User: The target is a putative head-tail joining protein from Brevundimonas.

Target sequence: MRLGRLDTFIEIVRNGEIGRDEFNTPIYGEAVVVEAMAERVQQSGREYLAADGVQASRRIVFRTHRQPDIRLTDHVRMDGALLNIREVRPVGRLHMELHTEGAAS

Starting minibinder: SREKFRRFMRFIGRAIGKLRGKEARLKELEKLLREHASEFTDDELERALRVNSRLIEFLDEIEKEEEEEEENQ

Predicted starting complex, target first:
Amino acid sequence: MRLGRLDTFIEIVRNGEIGRDEFNTPIYGEAVVVEAMAERVQQSGREYLAADGVQASRRIVFRTHRQPDIRLTDHVRMDGALLNIREVRPVGRLHMELHTEGAAS
Amino acid sequence: SREKFRRFMRFIGRAIGKLRGKEARLKELEKLLREHASEFTDDELERALRVNSRLIEFLDEIEKEEEEEEENQ
Repeated sequence: MRLGRLDTFIEIVRNGEIGRDEFNTPIYGEAVVVEAMAERVQQSGREYLAADGVQASRRIVFRTHRQPDIRLTDHVRMDGALLNIREVRPVGRLHMELHTEGAAS
Repeated sequence: SREKFRRFMRFIGRAIGKLRGKEARLKELEKLLREHASEFTDDELERALRVNSRLIEFLDEIEKEEEEEEENQ
């Protein structure tokens, strides 16, 4: 048990309808759907070839308490950086892992 | 600022993680929020309370589950 290791504040963000204007037309945008404390249990970097040169990426695994309705199309925001969610993996009854990847910057 | 809020959340998480028991953790959370209230907006203080109260419930559930596993061995 690593109770003192849940010290990383993360946000799960989702694009979707965030309201309606005065004409009842949907307004779309980014919303924070989860705020949680997590442990960073793994971190690595990789270089990838992209259209305009070598790009770096950063893979981070977050372990946190189980959260319902996290989608692969959501992003994890940590320290202002957005990370793509590649896998949501349950760990036991009470935990889950978010396997994420994003640009190293 | 967002950086100051993130550091505060890390500080709270570590402080309550070092304690055992839901009541002790809740008292520490309330103390820390009171001690730092002038540094943050009401919205930030409410968010800190909400997120860390959920963390405290989670830690309590983990501790109860571990006690059950030890009893079944």

Reply: The structures and binding effects here, however plausible, are computed rather than measured.

User: Is the Arg54Trp/Glu66Tyr variant predicted to bind less well than the starting design?

Reply: Yes, less well, so the start remains the incumbent. In helix 3, Arg54 only grazes target His65 and Gln67, and Glu66 has no lasting contact. With both aromatics, no reliable pose emerges, and either could be responsible.

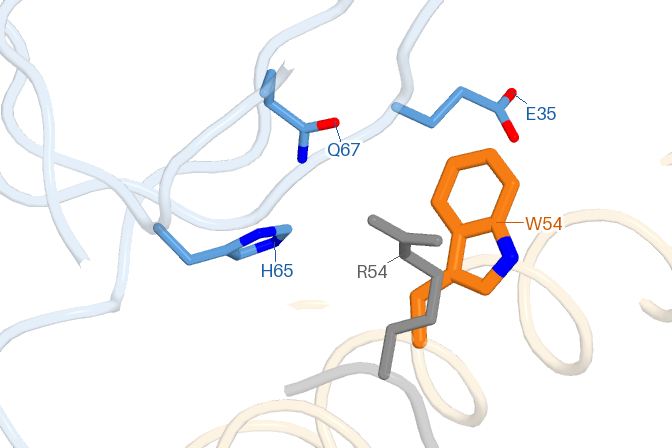
Arg54Trp beside target Glu35, His65 and Gln67, with the old side chain gray, the new one orange and target residues blue. In every panel, a dashed line is a polar contact in that particular model; the discussion ignores those that don't recur across predictions.

User: What does Lys31Arg/Arg54Ile do to affinity?

Reply: It raises predicted affinity, and both edits are kept. Position 31, in helix 2, makes no steady contact either way, whereas Ile54 now rests against target His65. That compact hydrophobic contact is the likelier cause, though neither edit is tested alone.

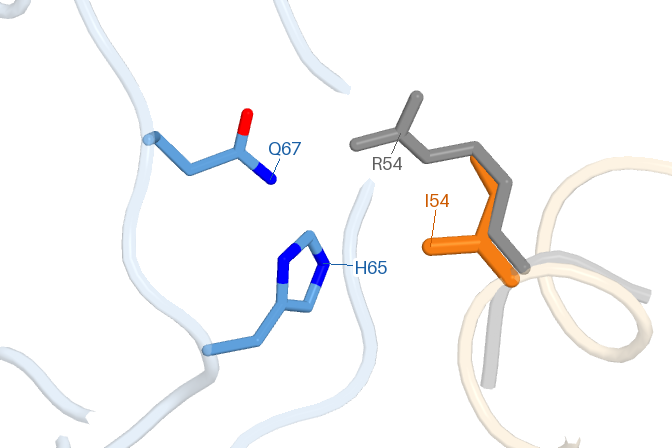
Arg54Ile with target His65 and Gln67.

User: What consequence does Arg6Pro have?

Reply: Modelled binding becomes stronger, and this is the new incumbent. Arg6, early in helix 1, packs and forms a salt bridge with target Asp79, which proline hardly reaches. The contacts don't explain the gain.

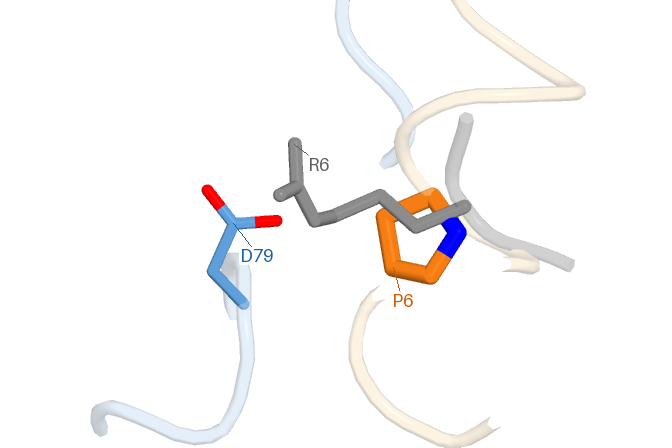
Arg6Pro with target Asp79.

User: How does Arg10Ile/Arg14Asp affect the favourability of binding?

Reply: It goes down sharply in the prediction. Both helix 1 arginines lie against target Asp7, with Arg14 forming a salt bridge. Ile10 touches target Asp7, Thr8 and Met37, but Asp14 merely brushes Gly4. The pose shifts, pulling binder Val51 and Leu55 off target Met37. Repulsion from Asp7 may contribute.

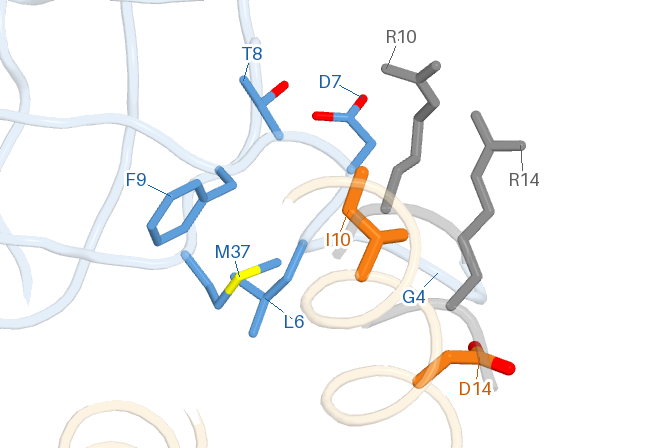
Arg10Ile/Arg14Asp with target Gly4, Leu6, Asp7, Thr8, Phe9 and Met37.

User: True or false: Glu63Phe would outperform the incumbent.

Reply: False, it is expected to underperform. Glu63, in helix 3, skims target Leu3, while phenylalanine finds no stable partner, probably leaving a hydrophobic ring exposed.

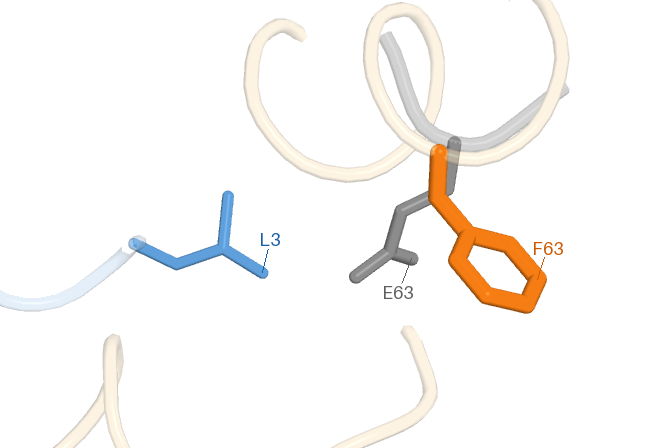
Glu63Phe with target Leu3.

User: Say whether Phe58Gln/Leu59Ile hurts or helps.

Reply: It hurts predicted binding badly, leaving no trustworthy pose. In the incumbent's helix 3, Phe58 nestles among target Leu6, Thr64, His65, Leu94 and His95, and Leu59 meets Leu3. Losing such a well-connected ring is the natural suspect, but the edits aren't separated.

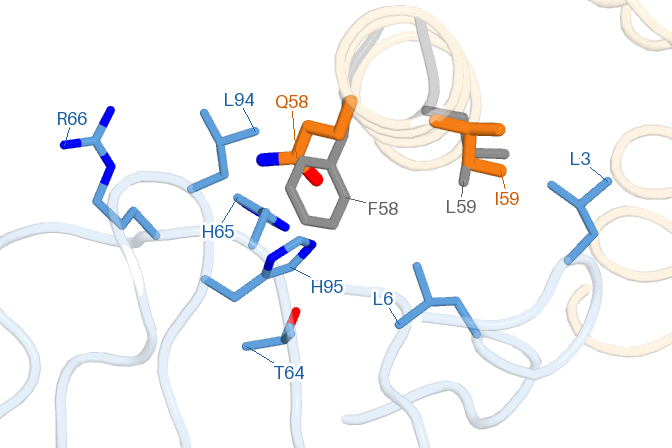
Phe58Gln/Leu59Ile with target Leu3, Leu6, Thr64, His65, Arg66, Leu94 and His95.

User: Does Asn52Phe/Phe58Tyr bind less well than the incumbent?

Reply: Yes, far less well by prediction. Phe52 presses on target Met37, which Asn52 scarcely touches. Tyr58 hydrogen-bonds to target His95 but loses Leu6 and Thr64. Binder Pro6 gains target Phe9, while Val51 leaves target Met37 and Arg14 stops packing against target Asp7. This pair alone can't show which edit is responsible.

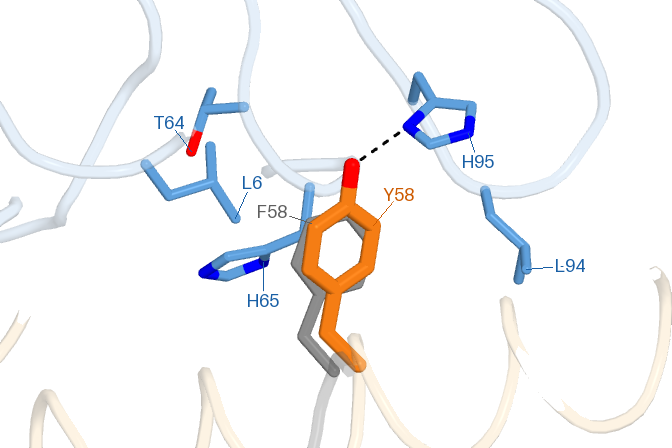
Phe58Tyr with target Leu6, Thr64, His65, Leu94 and His95.

User: What does Val51Glu do to affinity?

Reply: It greatly lowers computed affinity, and no dependable pose forms. Val51, in helix 3, fits against the target's strand residues Phe9, Glu35, Ala36 and Met37. Glutamate would plausibly bury a charge there, beside another acid.

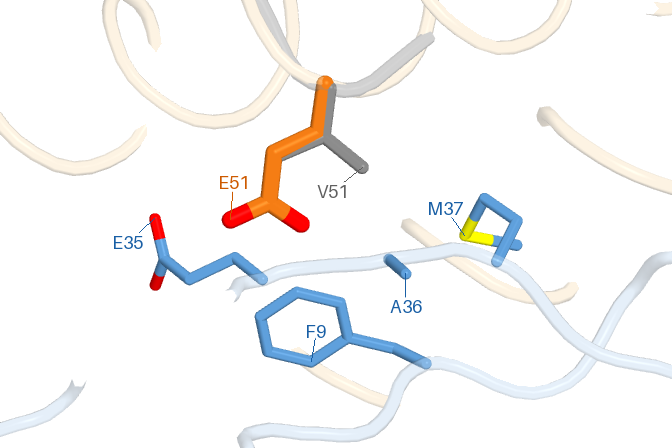
Val51Glu laid onto the earlier pose, with target Phe9, Glu35, Ala36 and Met37.

User: What follows from Glu65Leu?

Reply: Predicted binding becomes much weaker, with no convincing pose. Glu65, late in helix 3, pairs with target Arg93 and leans on Leu94. Leucine could offer packing but no charge, suggesting that a polar side chain suits this spot.

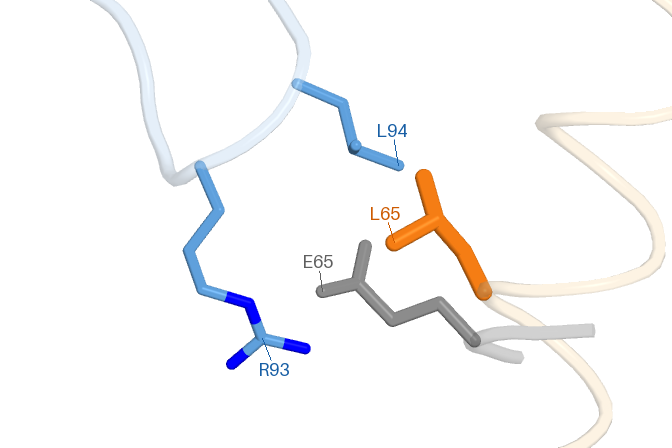
Glu65Leu laid onto the earlier pose, with target Arg93 and Leu94.

User: How is the favourability of binding affected by Arg47Ile/Leu55Tyr?

Reply: It falls steeply in the model. In helix 3, Ile47 trades salt bridges with target Glu11 and Glu35 for contact with Phe9. Tyr55 retains target Leu6 and Met37 and hydrogen-bonds to the Gly4 backbone, but binder Ile54 loses target His65. The new contacts apparently can't repay the losses.

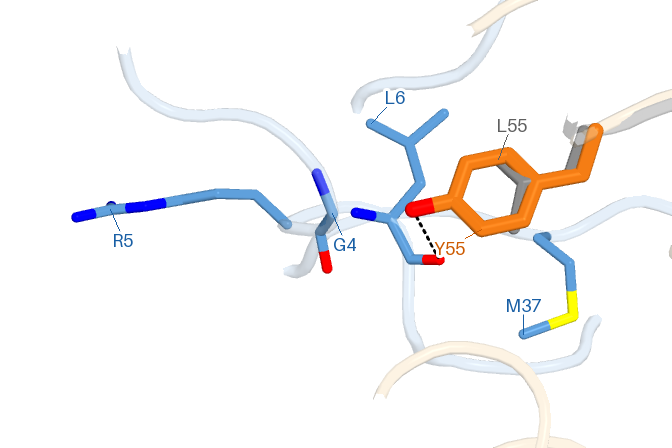
Leu55Tyr with target Gly4, Arg5, Leu6 and Met37.

User: True or false: Arg14Gln would beat the incumbent.

Reply: False, they are predicted to roughly tie, so Arg14 stays. Glutamine still packs against target Asp7 and replaces the salt bridge with a hydrogen bond. A neutral hydrogen-bond donor seems sufficient here.

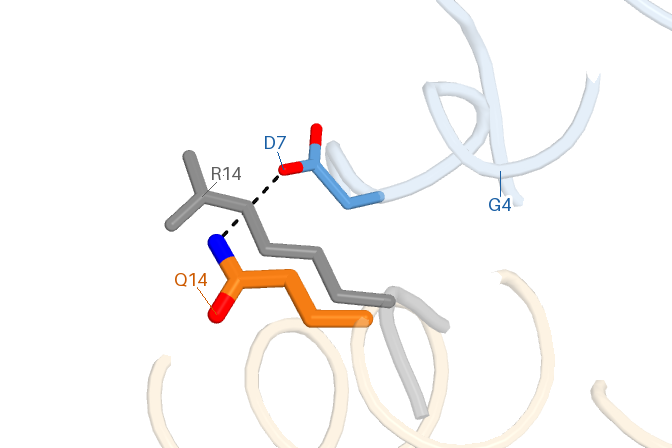
Arg14Gln with target Gly4 and Asp7.

User: Does Gly17Ala hurt or help?

Reply: It hurts modelled binding severely. Gly17, in helix 1, lightly touches target Gly4, and alanine also brushes Leu3. There may be no room for a methyl group, though such faint contacts hardly explain so large a loss.

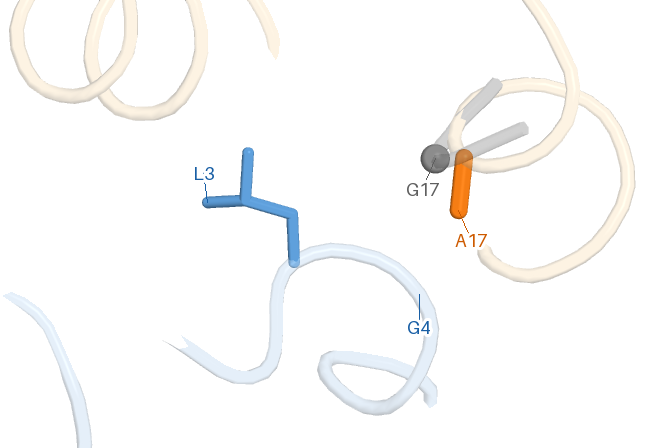
Gly17Ala with target Leu3 and Gly4.

User: Does Val51Ile bind less well than the incumbent?

Reply: Yes, it is expected to bind much less well. Isoleucine keeps target Glu35, Ala36 and Met37 but loses Phe9, which binder Pro6 picks up. Binder Arg47 loses its bridge to target Glu11, and binder Arg2 nears the like-charged target Arg77. The site seems sensitive to size as well as charge.

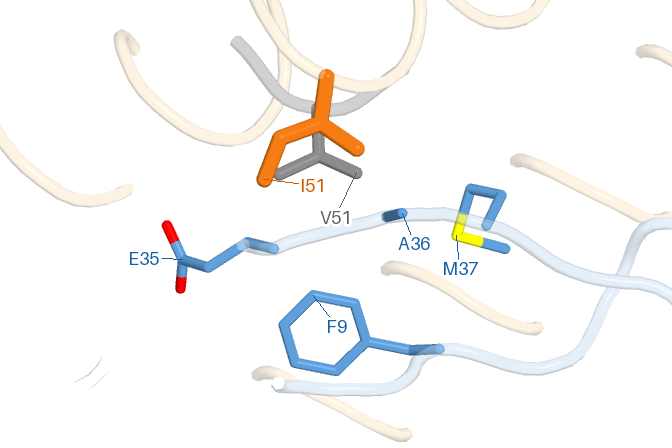
Val51Ile with target Phe9, Glu35, Ala36 and Met37.

User: What does Arg47Tyr do to affinity?

Reply: It lowers predicted affinity drastically, and the pose becomes uncertain. Tyrosine cannot replace the salt bridges to target Glu11 and Glu35. Together with the Ile47 variant, this suggests that the acidic pair wants a positive partner.

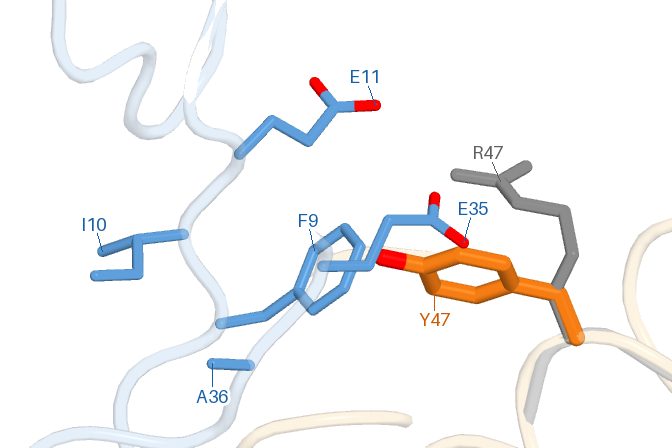
Arg47Tyr laid onto the earlier pose, with target Phe9, Ile10, Glu11, Glu35 and Ala36.

User: What consequence does Glu61Ala have?

Reply: Computed binding becomes stronger, so the edit is carried forward. Glu61, in helix 3, makes only glancing contact with target Leu94, whereas alanine packs against it. A small nonpolar group probably suits that leucine better than a carboxylate.

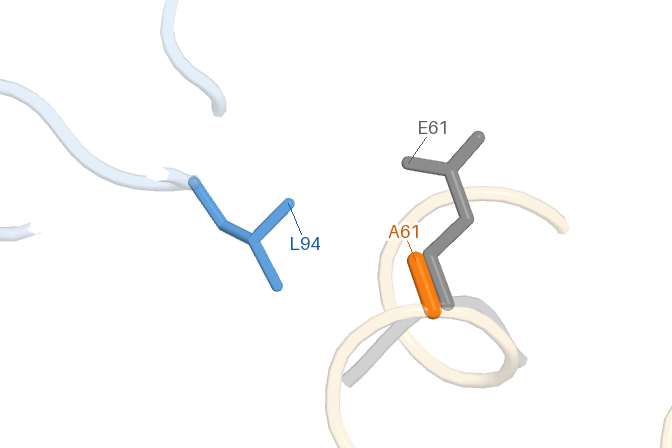
Glu61Ala with target Leu94.

User: How does Phe58Tyr alone affect the favourability of binding?

Reply: It goes up in the prediction, making this the incumbent. Tyrosine keeps the ring's contacts with target Leu6, Thr64, His65, Leu94 and His95, adding hydrogen bonds to the Thr64 backbone and His95. Binder Arg10 gains a salt bridge with target Asp79, and Leu59 reaches target Leu6. This points to Asn52Phe in the earlier paired loss, although Ala61 is now present too.

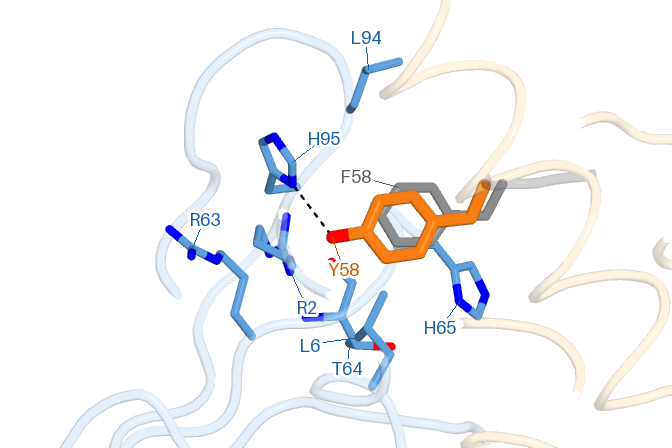
Phe58Tyr with target Arg2, Leu6, Arg63, Thr64, His65, Leu94 and His95.

User: Which design is best overall?

Reply: The one carrying Arg6Pro/Lys31Arg/Arg54Ile/Phe58Tyr/Glu61Ala, predicted to bind far better than the start, with a confidently modelled interface.

Its sequence: SREKFPRFMRFIGRAIGKLRGKEARLKELERLLREHASEFTDDELERALRVNSILIEYLDAIEKEEEEEEENQ

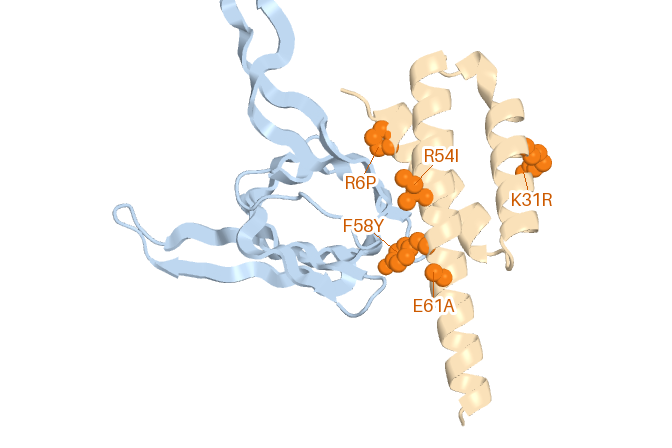
The final complex, with the target pale blue, the binder pale orange and changed side chains as orange spheres.

User: What does this target want from a binder?

Reply: The predictions favor a closely fitted helix 3. Tyr58 supplies a ring and hydrogen bonds around target Thr64 and His95, Val51 and Leu55 cover target Met37, Ile54 meets target His65, and small Ala61 meets target Leu94. Positive charge suits the target's acids, with binder Arg47 pairing with Glu11 and Glu35, and binder Arg50 with Glu35.

In helix 1, Phe5, Pro6 and Met9 cover target Phe9, Arg10 pairs with target Asp79, and either arginine or glutamine at 14 serves target Asp7. The predictions also favor keeping binder Gly17 and Glu65, although the latter's bridge to target Arg93 is absent from the final model.

They disfavor extra bulk or negative charge at binder position 51, losing the positive charge at 47 and an aromatic ring at 63. Paired edits also cast doubt on an acid at 14, phenylalanine at 52 and removing the ring at 58.